Scientist: The target is a DUF2218 domain-containing protein from Propioniciclava.

Target sequence: MVSFRSTAVVPTDRAARFGKQLSSHLGRRHGGTWSEEDQRGSVTFEVASATLEASPEALTLTVLTDDPDAVPRFENVVGRHLVRFGRDANFVVTWRRSDGSPGTEQRFDDSEDEHPARPAREGDPAQEEQR

Starting minibinder: SARRRRRRRRAEEEEEDFDLELFLDELEARDPALAAELYRRFRRENPGPFRNSREFLRAFVRFIRAELARRRAAA

Here is the predicted structure of the unmutated complex.
């Protein structure tokens, strides 16, 4: 019944390319669409949805869910994957929530040990890339 | 050419890694308690060491997929 919304506006002159690519990637498991006519994508995550809207100057991302605790987690899914697709573009994705609470932020980080979405790697990062 | 094949193979590995990370990120986003439970069980059953983080990620996602498939079959 109550929906929680968060929005990020990401400046880029390649919004349609990234929007189409990200829609296809994020929609791989549960479905996603991209409309060339509307310059807009929609993605379903079972318990959340996202839209991606391209303009000549920005890619606008929206996350919608009925669970307020899930908002920051789905902000991270969408933002983290855009940042990785556009690592050369140095995206910073900053979210603004409709309820006024602080949104999260995703950016490319060259540090190998900073993977917030992967705390499960506490085991052995020191063996990485060595024979 | 060998360099061209290496670049193509490296790009394919990056794409595969993105898919695995999406799978895990989405699971954690929709059901963090289940993700934490599966992580604890995976670590207990697979203490390592793993050669690198990619090997860990592939093994962990394979474990999760198998467990989720078993749960769907039992339903």
């Amino acid at each position: 019944m109550v929906s929680f919304r968060s929005t990020a506006v990401v400046p880029t002159d390649r919004a349609a390319r990234f929007g189409k690519q990200l829609s296809s990637h994020l929609g791989r498991r549960h479905g996603g669409t991209w409309s060339e006519e509307d310059q807009r994508g929609s993605v379903t995550f079972e318990v959340a949805s996202a839209t991606l809207e391209a303009s000549p100057e920005a890619l606008t991302l929206t996350v919608l869910t009925d669970d307020p605790d899930a908002v920051p987690r789905f902000e991270n899914v969408v933002g983290r994957h855009l940042v990785r697709f556009g690592r050369d573009a140095n995206f910073v994705v900053t979210w603004r929530r409709s309820d006024g609470s602080p949104g999260t932020e995703q950016r490319f980080d060259d540090s190998e040990d900073e993977h917030p979405a992967r705390p499960a790697r506490e085991g052995d990062p020191a063996q990485e890339e060595q024979r | 050419s060998a360099r061209r094949r290496r670049r193509r193979r490296r790009a394919e590995e990056e794409e595969e890694d993105f898919d695995l990370e999406l799978f895990l990120d989405e699971l954690e986003a929709r059901d963090p308690a289940l993700a934490a439970e599966l992580y604890r069980r995976f670590r207990r059953e697979n203490p390592g060491p793993f050669r690198n983080s990619r090997e860990f990620l592939r093994a962990f996602v394979r474990f999760i997929r198998a467990e989720l498939a078993r749960r769907r079959a039992a339903a």

Colleague: All structures and binding outcomes here are computed predictions, not measurements.

Scientist: What do Arg30Lys, Arg51Lys and Phe60Trp do to the binder?

Colleague: Together they are predicted to diminish binding. Lys30 keeps the salt bridge to target Glu46 but loses arginine's packing against it, which may be the cost. Binder positions 51 and 60 make little contact before or after.

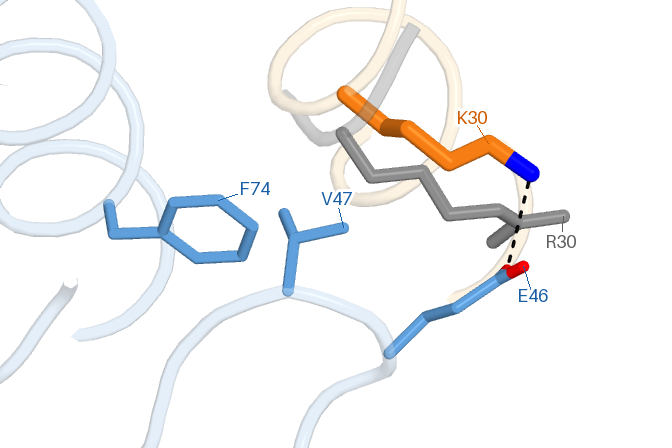
Arg30Lys, with the old side chain gray, the new one orange, and target Glu46, Val47 and Phe74 blue. The close-ups each come from a single predicted structure, whose polar contacts are dashed; the description keeps to bonds found in a majority of the models.

Scientist: And Glu14Phe, Glu21Asp, Asp25Thr and Arg43Lys in the starting design?

Colleague: The predicted effect is strongly negative, with no reliable placement on the target. Originally, Glu21 pairs with target Arg84, and Asp25 with target Arg80. Shortening one acid and removing the other plausibly disrupts both salt bridges.

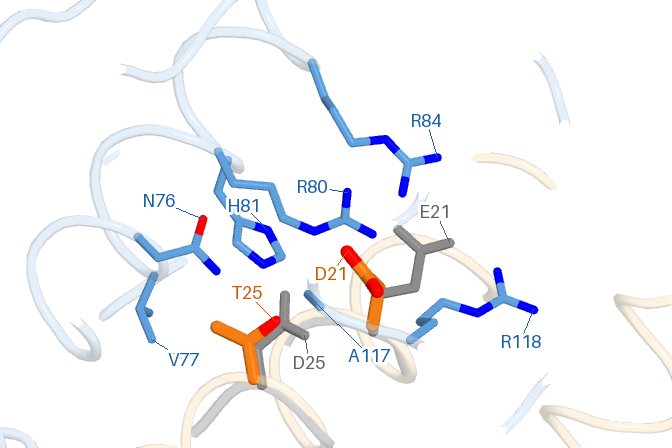
Asp25Thr and Glu21Asp overlaid on the earlier pose, with target Arg80, His81 and Arg84.

Scientist: What about Glu14Ala, Glu26Arg, Ala29Asp and Arg43Asn?

Colleague: That design is a far poorer predicted binder, and its docking is uncertain. Glu26 pairs with target Arg29, so arginine there could bring repulsion. Ala29 rests against target Arg73 and Phe74, where a carboxylate may be costly to bury.

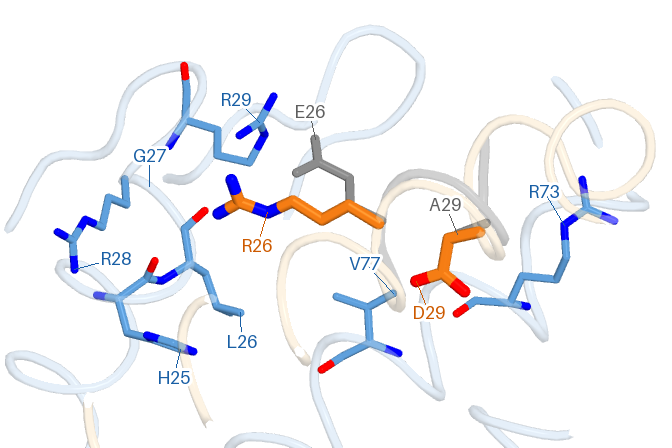
Ala29Asp and Glu26Arg on the earlier pose, with target Arg29, Arg73 and Val77.

Scientist: How do Glu14Lys, Glu28Ser, Arg43Phe and Phe50His fare?

Colleague: They are computed to be very unfavorable, giving no convincing complex. Of the original residues, only Glu28 even grazes the target, so the contacts don't explain this result.

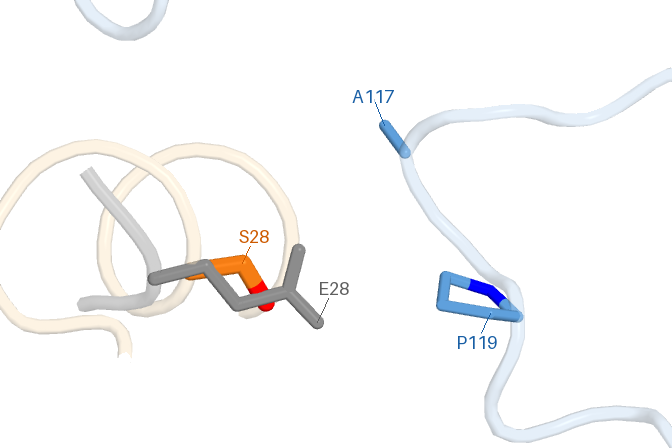
Glu28Ser on the earlier pose, with target Ala117 and Pro119.

Scientist: And Phe23Leu, Ala29Leu, Arg43His and Pro49Thr?

Colleague: These are predicted to be very harmful, leaving the binding mode unresolved. Phe23 originally lies against target Arg29. Weakening that contact could matter, as could forcing leucine into Ala29's space beside target Phe74.

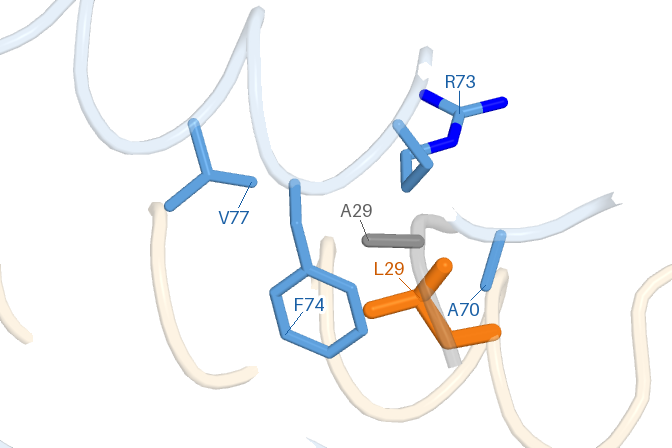
Ala29Leu with target Ala70, Arg73, Phe74 and Val77.

Scientist: What about Phe18Met, Phe23Thr, Arg30Gln and Ser53Arg?

Colleague: They are predicted to boost binding, and this becomes the current lead. Gln30 trades a salt bridge with target Glu46 for a hydrogen bond to its backbone, adding packing against target Val47 and Phe74. Met18 preserves contact with target Arg84 and Phe85.

The closer fit at 30 may outweigh several costs, though no mutation is isolated. Thr23 only brushes target Arg29, Arg53 approaches the like-charged target Arg80, and the repositioned binder loses salt bridges from Glu21 and Glu26.

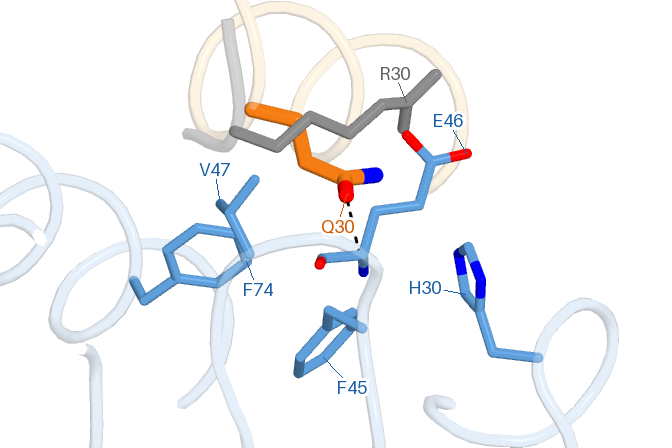
Arg30Gln with target Glu46, Val47 and Phe74.

Scientist: On that lead, what do Leu22Tyr, Asp25Glu, Ala29Met and Tyr39Ser do?

Colleague: Predicted binding diminishes sharply, and no dependable pose emerges. Leu22 nestles against target His25, Leu26 and His81, while Asp25 hydrogen-bonds to that same His81. Enlarging both, along with Ala29, may crowd the contact face of the binder's first helix.

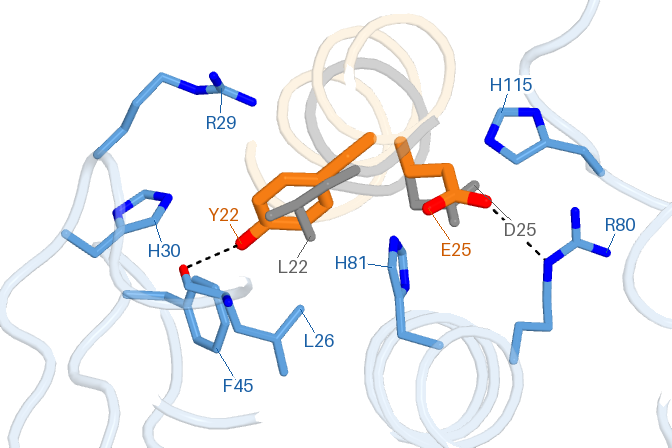
Leu22Tyr and Asp25Glu with target Leu26, Arg80 and His81.

Scientist: And Arg3Pro, Asp17Thr, Glu28Tyr and Ala35Tyr?

Colleague: The predicted effect is positive, so all four join the current lead. Glu28 only skims target Arg73, whereas Tyr28 packs against it and makes a backbone hydrogen bond. Position 35 gains contact with target Arg121, which in the shifted pose also meets binder Glu21, Leu24 and Asp25. Aromatic rings suit arginine's flat charged group, so the tyrosines may contribute. Pro3 and Thr17 make no lasting contact.

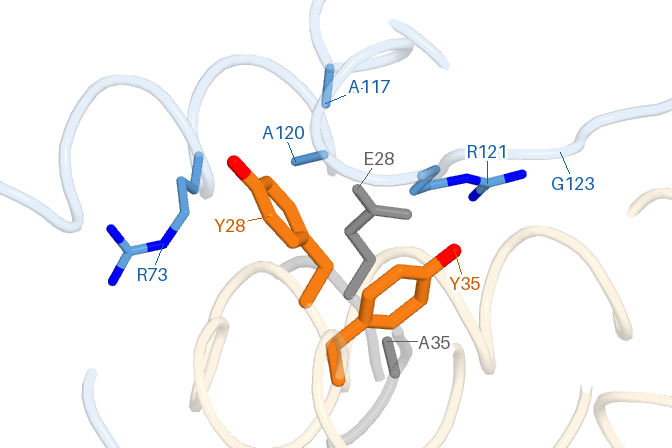
Glu28Tyr and Ala35Tyr with target Arg73 and Arg121.

Scientist: How about Glu14Tyr, Glu21Leu, Leu22Ile and Ala29Ile?

Colleague: The combination is computed to be highly unfavorable and cannot be placed with confidence. It removes the acids pairing Glu14 with target Arg87 and Glu21 with target Arg80 and Arg121. Isoleucine, branching near the backbone, may also fit poorly at packed positions 22 and 29.

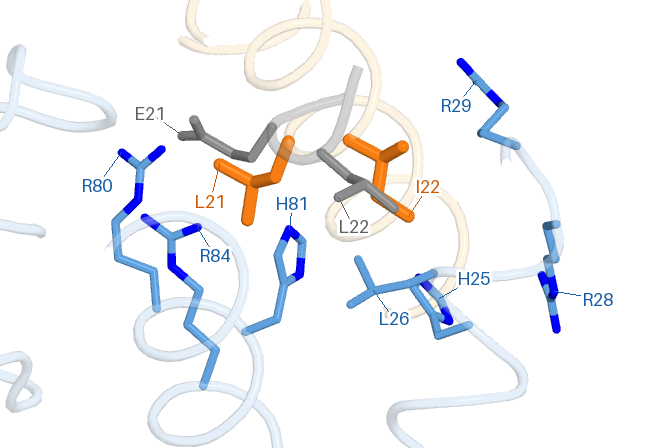
Leu22Ile and Glu21Leu with target His25, Leu26, Arg80 and His81.

Scientist: What follows from Asp25Asn, Tyr35Trp and Arg53Ile?

Colleague: A much poorer predicted binder, without a well-defined pose. Neutral asparagine cannot reproduce Asp25's salt bridges to target Arg80 and Arg121, a possible cause. Replacing Arg53 removes a positive charge near target arginines but sacrifices its pairing with target Asp124, and tryptophan enlarges the ring lying against target Arg121.

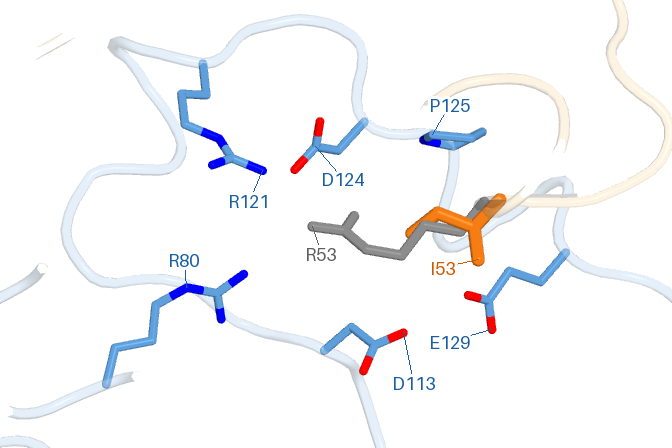
Arg53Ile on the earlier pose, with target Arg80, Arg121 and Asp124.

Scientist: And Arg5Pro, Leu20Asn and Glu21Met?

Colleague: These are predicted to be helpful and enter the current lead. Met21 gives up salt bridges to target Arg80 and Arg121 and lies against target His81 and Arg84. The binder shifts, letting Met18 reach target His25 and His81, while Leu24 and Asp25 leave target Arg121. Positions 5 and 20 make no stable contact, suggesting, without proving, that methionine's flexible nonpolar packing supplies the gain.

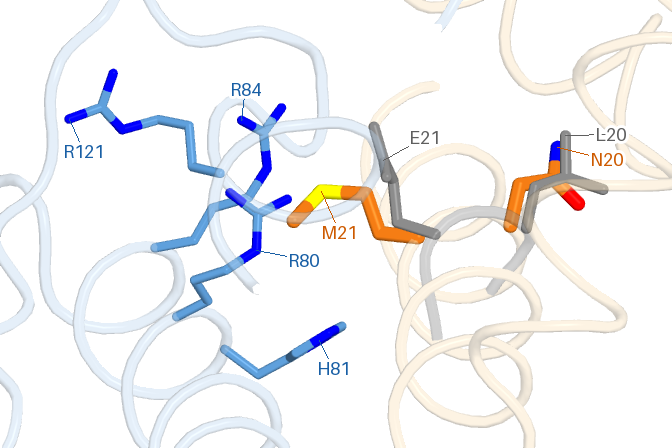
Glu21Met and Leu20Asn with target Arg80, His81, Arg84 and Arg121.

Scientist: What about Ala29Asn, Gln30His, Ala36Trp and Pro47Lys?

Colleague: They are predicted to diminish binding greatly. Asn29 still meets target Arg73 and Phe74, and Trp36 reaches target Arg121, but His30 loses all of glutamine's contacts. As the binder moves, Leu22 leaves target Leu26 and Glu26 leaves target Phe45. New packing elsewhere apparently cannot compensate.

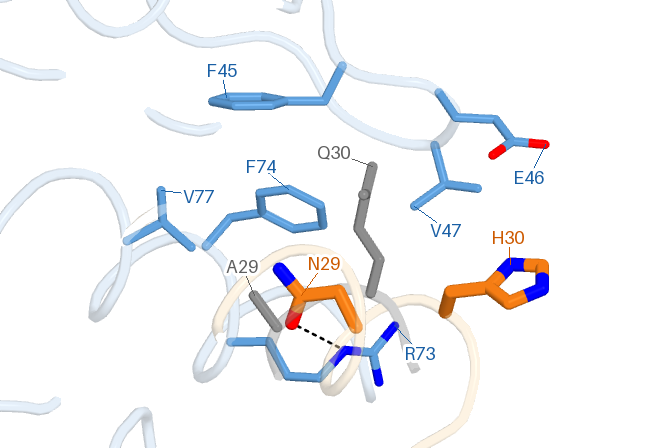
Ala29Asn and Gln30His with target Glu46, Arg73 and Phe74.

Scientist: How do Glu14Tyr, Gln30Tyr and Tyr39Thr compare with the current lead?

Colleague: Their predicted effect is strongly negative. Tyr30 still touches target Glu46 and Val47 but lacks glutamine's backbone hydrogen bond and contact with target Phe74. Tyr14 forfeits salt bridges to target Arg84 and Arg87, and both methionines slip off target His81. The helix seems to loosen at both ends of its contact face.

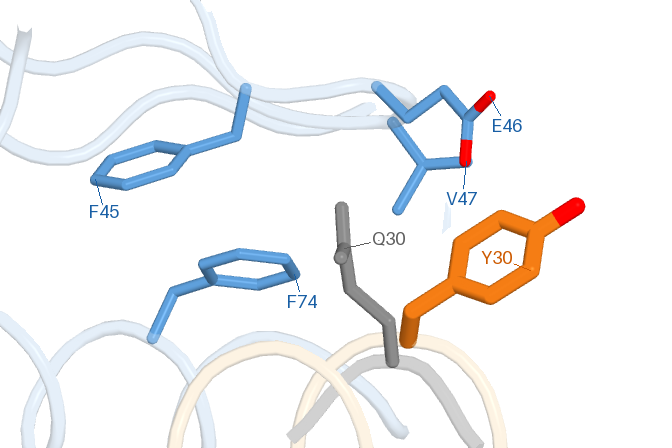
Gln30Tyr with target Glu46, Val47 and Phe74.

Scientist: And Tyr28Ala, Ala29Ile, Pro32Lys and Tyr39His?

Colleague: That set is predicted to be very harmful. Tyr28, Ala29 and Pro32 all press against target Arg73 in the current lead. Now Ala28 loses contact, Ile29 sits against target Phe45 and Phe74, and Lys32 brings a like charge near that arginine. Dismantling this cluster probably matters, and Gln30 also loses its hydrogen bond.

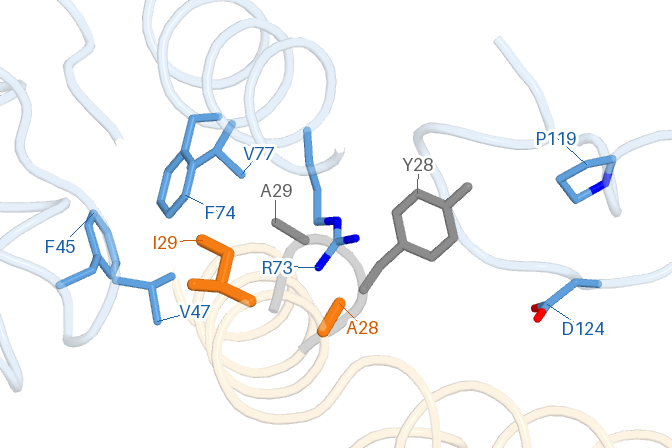
Ala29Ile and Tyr28Ala with target Phe45, Arg73 and Phe74.

Scientist: What do Glu14Lys, Glu15Asp, Ala29Lys and Arg65Pro give?

Colleague: A far poorer predicted binder, with no trustworthy docking. Lysines could be repelled where Glu14 meets target Arg84 and Arg87, and where Ala29 meets target Arg73. Proline may also distort the binder's third helix.

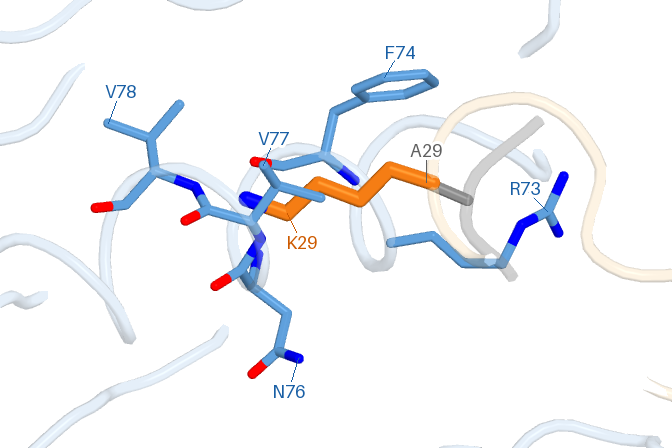
Ala29Lys on the earlier pose, with target Arg73, Phe74 and Val77.

Scientist: How about Met21Gln, Leu22Asp, Leu24Trp and Arg65Ser?

Colleague: They are computed to be very unfavorable. Asp22 hydrogen-bonds to target His25 and His81 but abandons target Leu26, while Gln21 merely grazes target Arg84. Glu14's salt bridges also disappear as the pose changes. Polar contacts seem a poor substitute for nonpolar packing here.

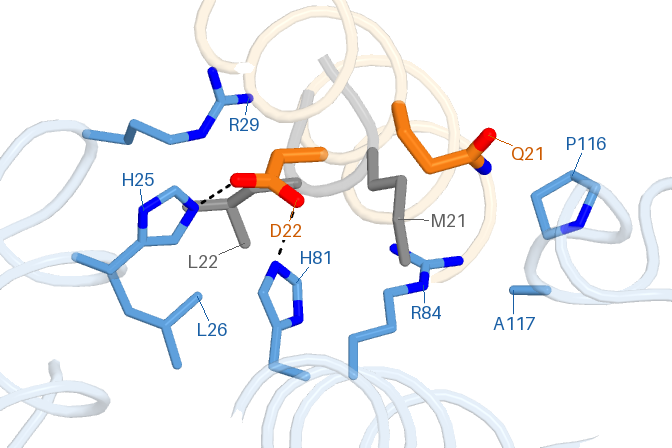
Leu22Asp and Met21Gln with target His25, Leu26, His81 and Arg84.

Scientist: And Met21Gln, Tyr28Asn, Pro32Trp and Arg53Gln?

Colleague: Predicted binding diminishes steeply, leaving the bound arrangement unclear. These mutations replace Met21 against target His81 and Arg84, Tyr28 and Pro32 around target Arg73, and Arg53 against target Asp113. Disturbing several packing sites at once may explain it.

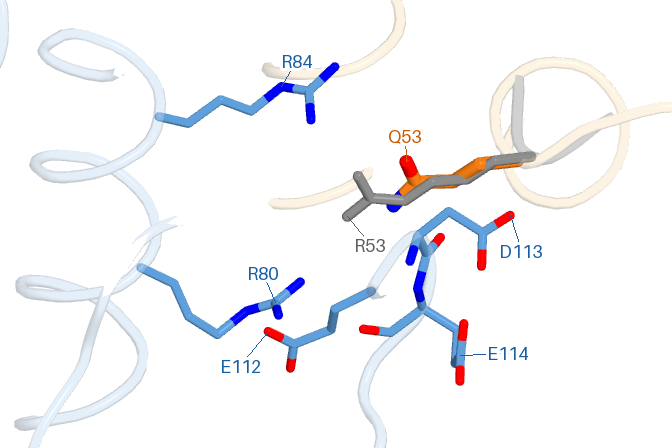
Arg53Gln on the earlier pose, with target Arg80, Arg84 and Asp113.

Scientist: Which design is best overall?

Colleague: The current lead, a far better predicted binder than the start, with a confidently modelled interface. It carries Arg3Pro, Arg5Pro, Asp17Thr, Phe18Met, Leu20Asn, Glu21Met, Phe23Thr, Glu28Tyr, Arg30Gln, Ala35Tyr and Ser53Arg.

Final sequence: SAPRPRRRRRAEEEEETMDNMLTLDELYAQDPALYAELYRRFRRENPGPFRNRREFLRAFVRFIRAELARRRAAA

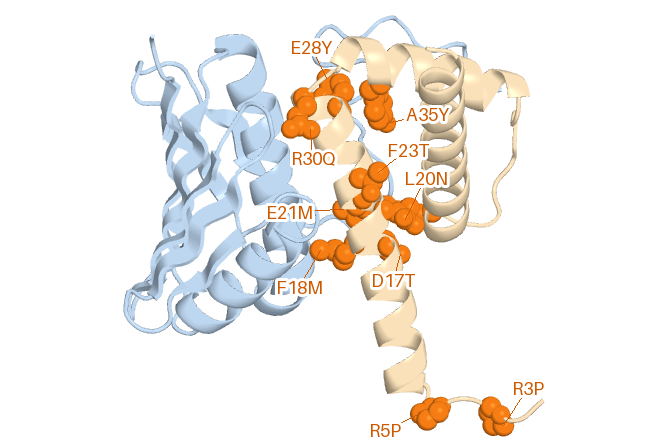
The final complex, with the target pale blue, the binder pale orange and mutated side chains as orange spheres.

Scientist: So what does this target want from a binder?

Colleague: The predictions favor one helix combining nonpolar packing with well-placed acids. Binder Met18, Met21 and Leu22 cover the patch around target His25, Leu26, His81 and Phe85. Glu14 pairs with target Arg84 and Arg87, Asp19 with target Arg28, and Asp25 with target Arg80. Thr23 and Glu26 hydrogen-bond to target Arg29 and His30, respectively.

Farther along, they favor aromatic Tyr28, small Ala29 and compact Pro32 around target Arg73, with Gln30's amide reaching the backbone of target Glu46. They disfavor designs that enlarge Ala29, replace Leu22 or Asp25, remove the acid at 14, or put a ring at 30. Because mutations always come in groups, each single-position preference remains an inference.